# Editing an antibody Fv against CD47

Target, leukocyte surface antigen CD47: QLLFNKTKSVEFTFGNDTVVIPCFVTNMEAQNTTEVYVKWKFKGRDIYTFDGALNKSTVPTDFSSAKIEVSQLLKGDASLKMDKSDAVSHTGNYTCEVTELTREGETIIELKYRVVSWFSPNEHHHHHH

Starting Fv, numbered sequentially along each chain: VH: QVQLQESGPGLVKPSETLSLTCTVSGFSISDQFWHWVRQAPGKGLEWLGVIHGTGRTHYNTPFTSRLTISVDTSKNQFSLKLSSVTAADTAVYYCARAHFGAFDHWGQGTLVTVSS VL: EIVLTQSPDFQSVTPKEKVTITCRASQSVVDDLHWYQQKPDQSPKLLIKHASTLESGIPSRFSGSGSGTDFTLTINSLEAEDAATYYCQQGFSSLITFGQGTKLEIK

Backbone model:
Amino acid sequence: QLLFNKTKSVEFTFGNDTVVIPCFVTNMEAQNTTEVYVKWKFKGRDIYTFDGALNKSTVPTDFSSAKIEVSQLLKGDASLKMDKSDAVSHTGNYTCEVTELTREGETIIELKYRVVSWFSPNEHHHHHH
Amino acid sequence: QVQLQESGPGLVKPSETLSLTCTVSGFSISDQFWHWVRQAPGKGLEWLGVIHGTGRTHYNTPFTSRLTISVDTSKNQFSLKLSSVTAADTAVYYCARAHFGAFDHWGQGTLVTVSS
Amino acid sequence: EIVLTQSPDFQSVTPKEKVTITCRASQSVVDDLHWYQQKPDQSPKLLIKHASTLESGIPSRFSGSGSGTDFTLTINSLEAEDAATYYCQQGFSSLITFGQGTKLEIK
């Protein structure tokens, strides 16, 4: 089984232009990205797929900014990057699924949005966002 | 209900090719990991190799020159060919499914005897 | 290659007693270590997956523990039907390996 450096959750704020959901495989053995398949899921739906045999990524329109850094994949880095515009409407549990020829693994990471309260003692200004 | 069943000749002559088929029922062979494991009489379990439903394979080091595992998705089957057999290849051969590193389904096993 | 060494190779035990079997890996497999039971003329049966998770349908007298290199299978109250050979297996590496087996007999 592929194993992961586990992350329970990540947070972002309105000030973050890009969101990164971490996924790190700790026992990667692949010598070429053609040996690797990556799938990201949200609410049981595929929202990013990389097929290494085809060297091809696929995203649905409501996750159009979603990508991984394929050049980092052989180091075990399958982290999902997306713009905050895609992230704000899609908080919740993400599943990173990695297949490497003959081994598979998955990990689950929660994406959280945090409202930053930075003015007035009564803490209500940011609710207009 | 996932079921695996080995089939093939129980007797093979030395230097010939051992050929077995595993028929999978109750589950699609696609997107799964299918293994061959053998056990010589009175001995332990020895992993031979794996095929993914897409046709990708990985073999145990001693077998890389002699072993071929293949898949036929239209028949929901995967197969083993072991060339240049000797008496040391006499064993019960199992097909199995792996799920996250564990073998959760096994065939009943088939004895193959290599006899001169 | 990850070598799995089981201990003991053979044990003769009395019903109702607690039995422990160990498996030592030559390098860390984290928790990617699984236990199987094999009765004569039968296929192996998965008992414990990922070091400590009991497979569905397996009696609760079976348990597994450990991580890294040292693992234990425990049978808390041996039944006569538990006479079998037990194997550990690692799935951490792309080269899958089994322990040499531990044969349990009933006195």
């Amino acid at each position: 089984q592929l194993l992961f450096n586990k992350t329970k959750s990540v947070e972002f704020t309105f000030g973050n232009d890009t969101v990164v959901i971490p996924c790190f495989v700790t026992n990667m053995e692949a010598q070429n990205t053609t040996e690797v398949y990556v799938k990201w899921k949200f609410k049981g739906r595929d929202i990013y797929t990389f097929d290494g045999a085809l060297n091809k990524s696929t995203v649905p329109t409501d996750f159009s900014s979603a990508k991984i850094e394929v050049s980092q994949l052989l180091k075990g880095d399958a982290s999902l990057k997306m713009d905050k515009s895609d992230a704000v409407s899609h908080t919740g549990n993400y599943t990173c699924e990695v297949t490497e020829l003959t081994r598979e693994g998955e990990t689950i990471i929660e994406l959280k949005y945090r409202v930053v309260s930075w003015f007035s003692p009564n803490e209500h200004h940011h609710h207009h966002h | 209900q996932v079921q695996l069943q080995e089939s093939g000749p129980g007797l093979v002559k030395p230097s010939e090719t051992l050929s077995l088929t595993c028929t999978v029922s109750g589950f699609s062979i696609s997107d799964q990991f299918w293994h061959w494991v053998r056990q010589a009489p009175g001995k332990g379990l020895e992993w031979l190799g794996v095929i993914h439903g897409t046709g990708r394979t990985h073999y145990n080091t001693p077998f890389t020159s002699r072993l071929t595992i293949s898949v036929d998705t239209s028949k929901n089957q995967f197969s083993l060919k072991l060339s240049s057999v000797t008496a040391a290849d006499t064993a019960v051969y199992y097909c199995a499914r792996a799920h996250f590193g564990a073998f959760d389904h096994w065939g009943q096993g088939t004895l193959v005897t290599v006899s001169s | 290659e990850i070598v799995l060494t089981q201990s003991p190779d053979f044990q003769s035990v009395t019903p109702k007693e607690k039995v422990t079997i160990t498996c030592r890996a030559s390098q860390s497999v984290v928790d990617d270590l699984h236990w199987y039971q094999q009765k004569p003329d039968q296929s192996p049966k998965l008992l414990i997956k990922h070091a400590s998770t009991l497979e569905s349908g397996i009696p609760s007298r079976f348990s597994g523990s450990g991580s890294g290199t040292d693992f234990t299978l425990t049978i808390n109250s041996l039944e006569a039907e538990d006479a079998a050979t037990y194997y550990c297996q690692q799935g951490f590496s792309s080269l899958i390996t089994f322990g040499q087996g531990t044969k349990l007999e009933i006195k």

All structures and outcomes here are computed rather than measured, so every statement about binding is a prediction.

## Trial 1: heavy-chain H99R

Q: Heavy-chain H99, in CDR-H3, only grazes CD47's E104. What happens when it becomes a longer, positively charged arginine?

A: Predicted binding is essentially unchanged, and the starting Fv remains the working design. R99 forms a salt bridge with target E104, but the cost of taking both charges out of water may cancel the benefit.

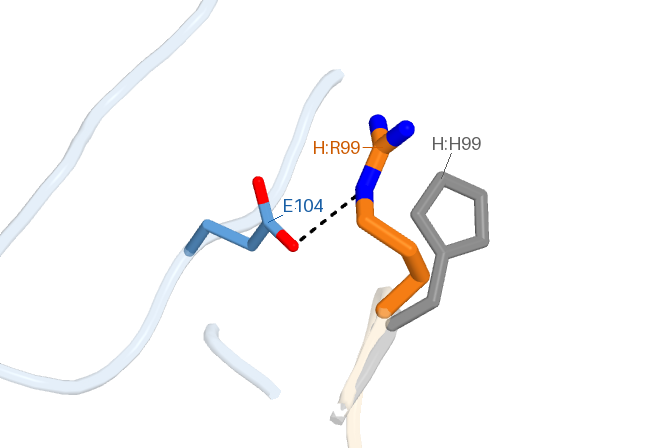
Heavy-chain H99R beside target E104, with the old side chain gray, the new one orange and the target blue. Here and below, any dashes link polar atoms that lie close in one sampled model; the text follows the consensus of the predictions, so the two can differ.

## Trial 2: heavy-chain H58Y

Q: Heavy-chain H58, in CDR-H2, rests against T102 in a CD47 loop. How does the larger ring of tyrosine fare there?

A: The calculation has no real preference, so the working design stays as it is. Y58 meets the same threonine. Light-chain S94 gains a hydrogen bond to target R103, while heavy-chain R56 loses one to the backbone of target T34, perhaps an even trade.

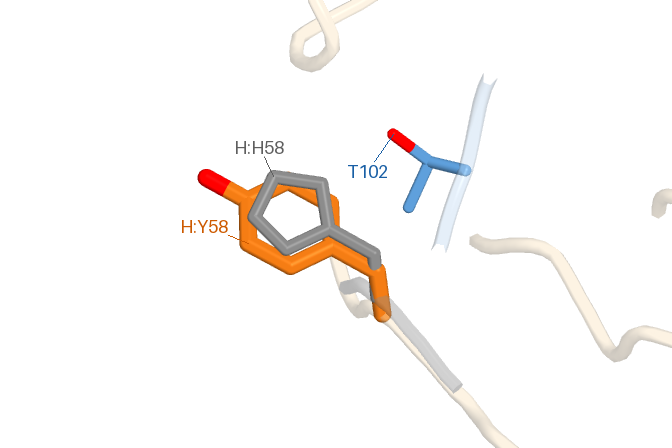
Heavy-chain H58Y beside target T102.

## Trial 3: heavy-chain F33L and H58Y

Q: Heavy-chain F33, in CDR-H1, lies across target T99, T102, R103 and E104, and heavy-chain H58 also touches T102. What follows when F33L accompanies H58Y?

A: The pair is predicted to boost binding greatly, and both edits enter the working design. L33 touches only target T99 and E104, and Y58 now meets target L101. Heavy-chain H35 settles against target T102, and heavy-chain D31 gains a salt bridge to target K39, though it also nears the like-charged D46. Contacts lapse between heavy-chain F100 and target Q1, light-chain V30 and target L3, and light-chain F92 and target N27.

Because H58Y alone is neutral, F33L appears decisive, although it may need the tyrosine alongside it. A smaller hydrophobic side chain plausibly lets its neighbors seat better.

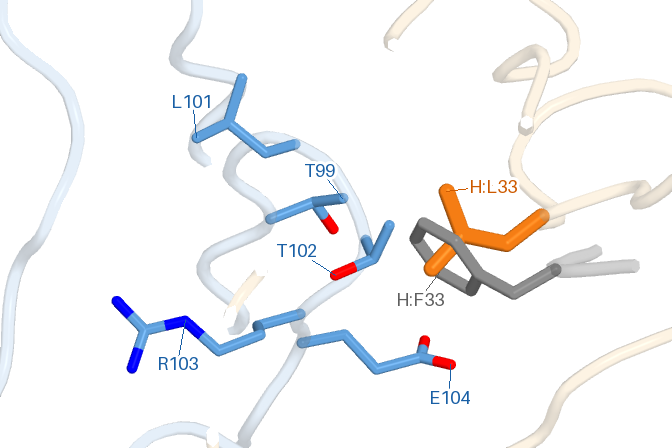
Heavy-chain F33L with target T99, L101, T102, R103 and E104.

## Trial 4: heavy-chain H99V and light-chain F92D

Q: Heavy-chain H99 brushes target E104. Light-chain F92, in CDR-L3, leans on target L3 and hydrogen-bonds through its backbone to target R103. What do H99V and F92D do together?

A: They are strongly disfavored by the calculation, and neither is kept. V99 still just skims E104, and D92 retains the backbone bond but loses L3. Heavy-chain H35 leaves target T102 and light-chain S94 loses a hydrogen bond to R103, although light-chain V30 regains L3. Replacing an aromatic ring with a charge beside a leucine is a likely cost, but the valine may contribute.

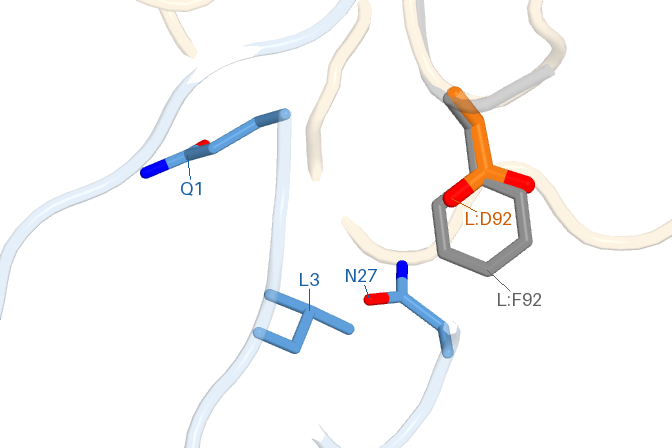
Light-chain F92D with target Q1, L3 and N27.

## Trial 5: light-chain D32N and F92V

Q: Light-chain D32, in CDR-L1, sits against target Q1 and hydrogen-bonds to its backbone, while light-chain F92 contacts target L3 and R103. How does the Fv respond to D32N with F92V?

A: It is predicted to bind far more weakly, and the working design stands. No reliable bound arrangement emerges, so there are no new contacts to read. Losing the charge, losing the broad ring, or both could be responsible.

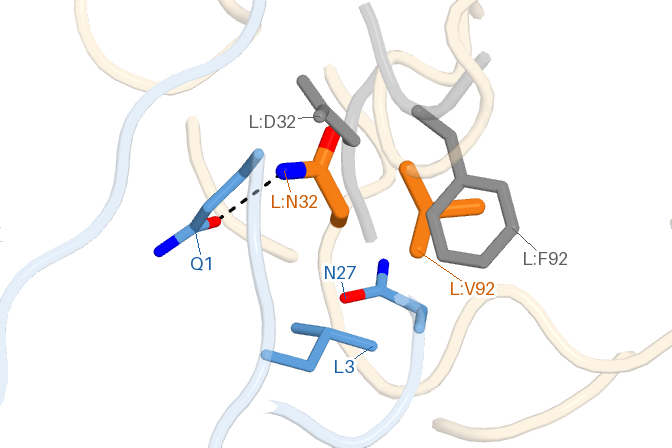
Light-chain F92V and D32N with target Q1, L3 and N27.

## Trial 6: heavy-chain T54S and light-chain D32E

Q: Heavy-chain T54, in CDR-H2, has only glancing contact with target Y37 and D51, and light-chain D32 bonds to the backbone of target Q1. What comes of the conservative edits T54S and D32E?

A: The combination is computed to be unfavorable and is dropped. S54 has no lasting contact with CD47. E32 keeps the aspartate's contacts, adds a hydrogen bond to Q1 and reaches target L3. Across the site, heavy-chain D31 loses its salt bridge to target K39, and heavy-chain L33 trades target T99 for T102. The longer acid may shift the whole Fv, though its effect is not separated from that of T54S.

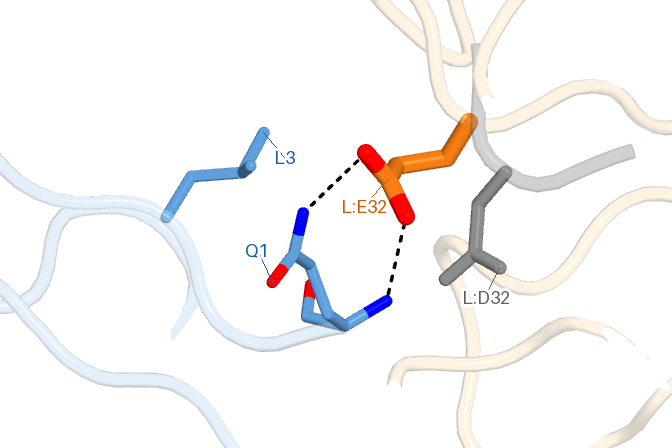
Light-chain D32E with target Q1 and L3.

## Trial 7: light-chain H50S and S93D

Q: Light-chain H50, in CDR-L2, hydrogen-bonds to target Q1. Light-chain S93, in CDR-L3, lies at the fringe of target E29, T102 and R103. What is the effect of H50S with S93D?

A: These edits are predicted to diminish binding and are not carried forward. The short S50 scarcely reaches Q1, and D93 places a negative charge near E29. Heavy-chain H35 also loses T102, and light-chain S94 its bond to R103. Both the missing hydrogen bonds and the charge repulsion could matter.

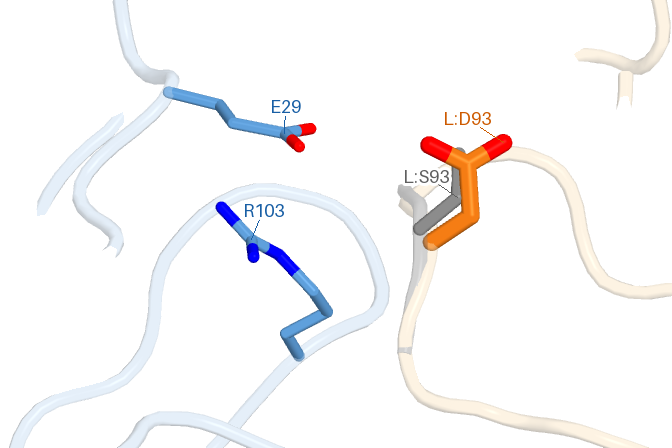
Light-chain S93D with target E29 and R103.

## Trial 8: heavy-chain L33D

Q: Heavy-chain L33 fits against the target's strand residues T99 and E104. What if it becomes aspartate, similar in shape but charged?

A: The edit is computed to be highly unfavorable, so leucine stays. The model cannot place this Fv on CD47 with confidence. Aspartate probably brings a poorly solvated charge close to E104, which suggests that this position needs nonpolar character as well as modest size.

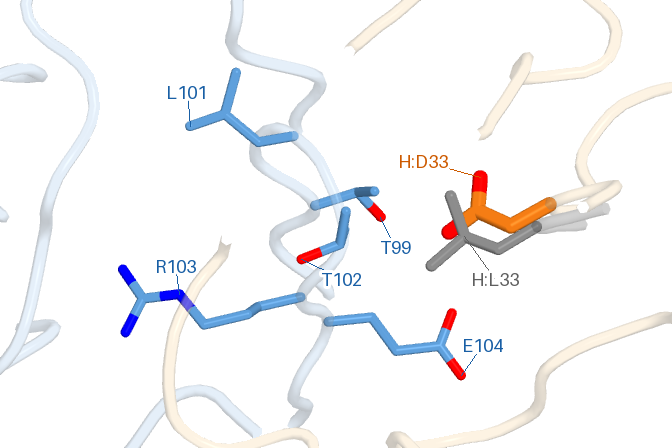
Heavy-chain L33D with target T99, L101, T102, R103 and E104.

## Trial 9: heavy-chain D31H and light-chain D32N

Q: Heavy-chain D31, in CDR-H1, hydrogen-bonds to target Y37 and pairs with K39, but lies near the target's acidic D46. Light-chain D32 holds target Q1. What happens when D31H and D32N remove both acids?

A: The pair is heavily disfavored by the calculation, and both aspartates remain. The bound geometry is too uncertain to interpret. Any relief of repulsion from D46 seems outweighed, perhaps by loss of the K39 salt bridge, but D32N also appears in trial 5 and could account for much of the decline.

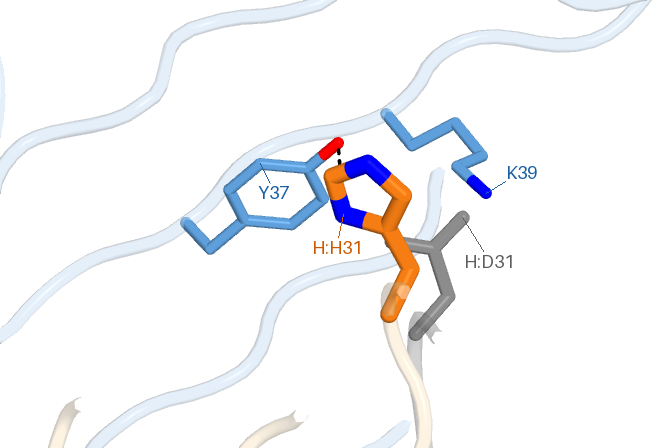
Heavy-chain D31H with target Y37 and K39.

## Trial 10: light-chain D32I

Q: Light-chain D32 both touches target Q1 and hydrogen-bonds to its backbone. How does a nonpolar isoleucine do as the sole edit?

A: This variant is predicted to bind much more weakly and is set aside. I32 presses against target Q1 and L3, but the hydrogen bond is gone. Heavy-chain L33 and H35 also lose target T99 and T102, respectively. Extra nonpolar contact apparently cannot replace a well-placed polar interaction at CD47's N-terminus.

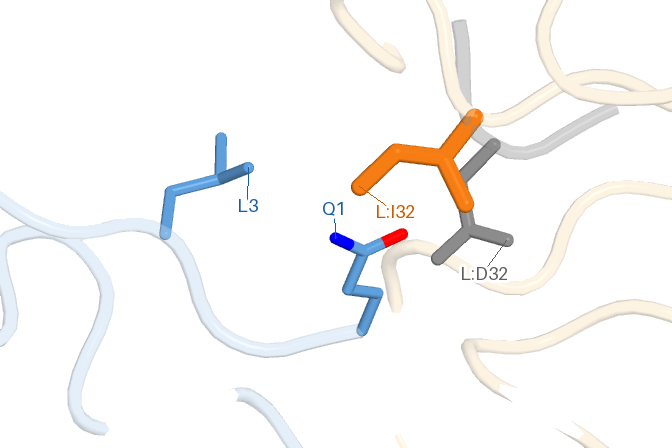
Light-chain D32I with target Q1 and L3.

## Trial 11: heavy-chain F100L and light-chain D32S

Q: Heavy-chain F100, in CDR-H3, lies along target E104, G105 and E106, with its backbone hydrogen-bonded to E104. Light-chain D32 engages target Q1. What results from shrinking both, with F100L and D32S?

A: The edits are predicted to diminish binding sharply, leaving the working design unchanged. No trustworthy complex is obtained. A flat ring may cover the strand at G105 better than leucine can, but replacing D32 is already costly on its own in trial 10, so the share of F100L is unknown.

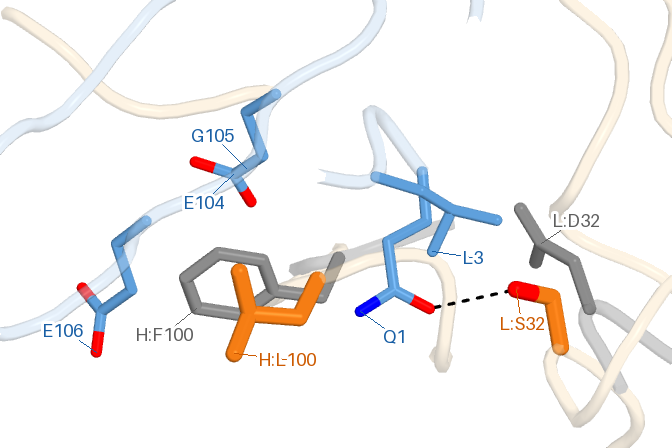
Heavy-chain F100L and light-chain D32S with target Q1, L3, E104, G105 and E106.

## Trial 12: heavy-chain H52R

Q: Heavy-chain H52, in CDR-H2, rests on Y37 in a CD47 strand. What does arginine do in its place?

A: It is disfavored by the calculation and is not adopted. R52 still contacts Y37, while heavy-chain L33 loses touch with target E104. A long, flexible cation that finds no salt-bridge partner may suit this spot less well than a compact ring.

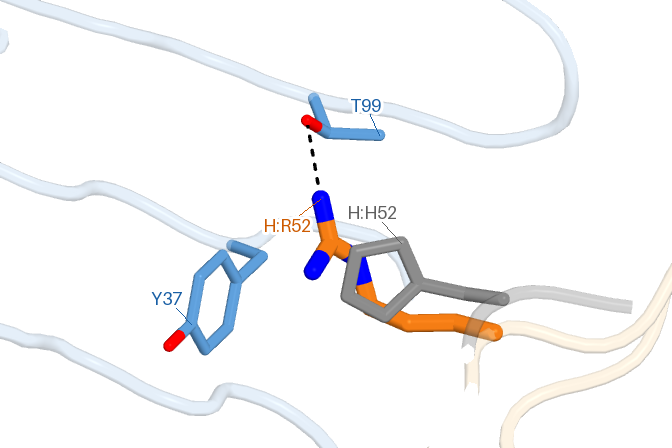
Heavy-chain H52R with target Y37 and T99.

## Trial 13: heavy-chain Y58E

Q: Heavy-chain Y58 lies against L101 in a target loop. How does glutamate compare?

A: The Fv is predicted to bind far more weakly, so tyrosine is retained. Its placement on CD47 becomes uncertain. Since histidine and tyrosine are both tolerated here, the likely problem is exchanging a ring for a negative charge beside the nonpolar L101.

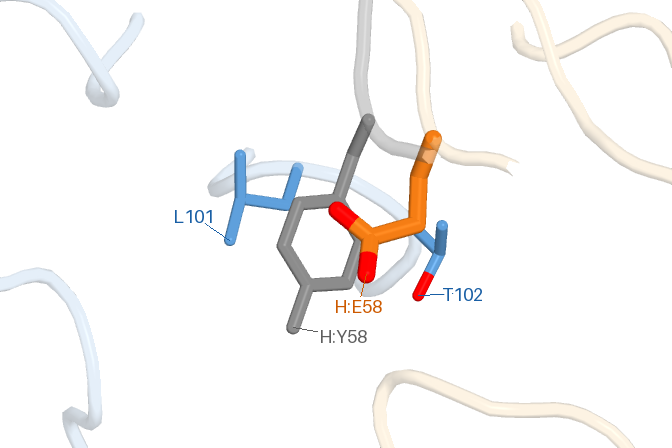
Heavy-chain Y58E with target L101 and T102.

## Trial 14: heavy-chain H52F

Q: Heavy-chain H52 meets target Y37 with a polar ring. What does the nonpolar ring of phenylalanine do there?

A: The edit is computed to be highly favorable and joins the working design. F52 keeps Y37 and also reaches target T99, while heavy-chain R56 comes to rest against target T34. Taken with the arginine result, this suggests that an uncharged aromatic side chain best fills the space by Y37 and T99.

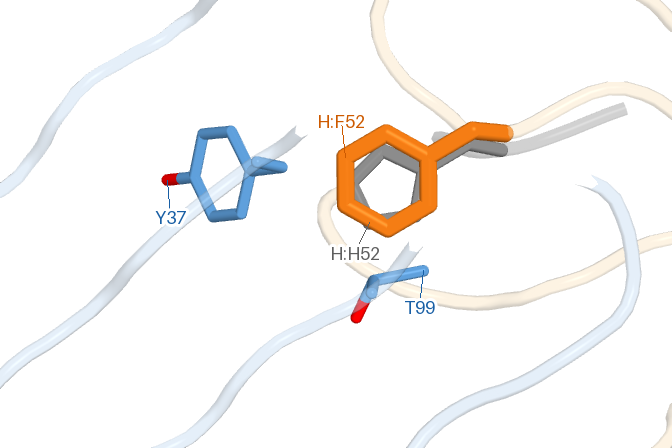
Heavy-chain H52F with target Y37 and T99.

## The design with heavy-chain F33L, H52F and H58Y

The best design overall carries these three edits and is predicted to bind much more tightly than the starting Fv.

Its sequence: VH: QVQLQESGPGLVKPSETLSLTCTVSGFSISDQLWHWVRQAPGKGLEWLGVIFGTGRTYYNTPFTSRLTISVDTSKNQFSLKLSSVTAADTAVYYCARAHFGAFDHWGQGTLVTVSS VL: EIVLTQSPDFQSVTPKEKVTITCRASQSVVDDLHWYQQKPDQSPKLLIKHASTLESGIPSRFSGSGSGTDFTLTINSLEAEDAATYYCQQGFSSLITFGQGTKLEIK

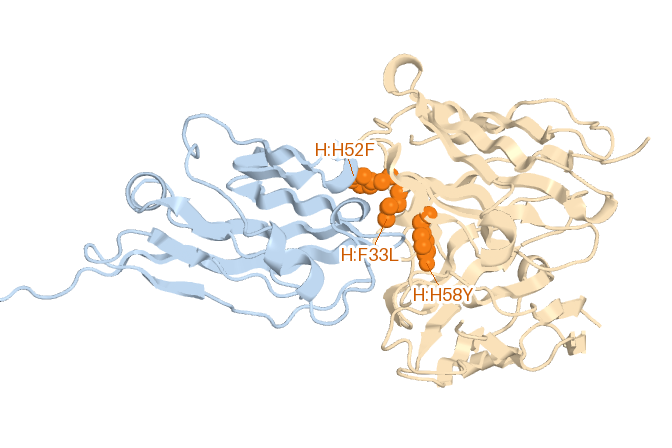
The whole final complex, with CD47 pale blue, the Fv pale orange and the side chains from heavy-chain F33L, H52F and H58Y as orange spheres.

## What CD47 wants from a binder

The predictions favor well-fitted, mostly nonpolar side chains over target Y37, T99, L101 and T102. On the heavy chain, that means a medium-sized leucine at 33, phenylalanine at 52 and a ring at 58. In the final model, heavy-chain H35, W47 and V50 and light-chain I96 surround target T102, while heavy-chain F100 covers target E104 to E106.

Around this patch, they favor keeping precise polar contacts, most clearly the short acid of light-chain D32 at target Q1. Paired edits give less direct support for heavy-chain D31 at target K39, light-chain H50 at Q1, and the aromatic light-chain F92 on target L3. Heavy-chain R56 at target E35 and light-chain S94 at target E29 also contribute contacts but are untested.

The calculations argue against acids at heavy-chain 33 or 58, arginine at heavy-chain 52, replacement of light-chain D32 and, more tentatively, an acid near target E29. An added salt bridge or hydrogen bond does not by itself ensure tighter predicted binding, so each edit is best judged by how the whole interface settles around it.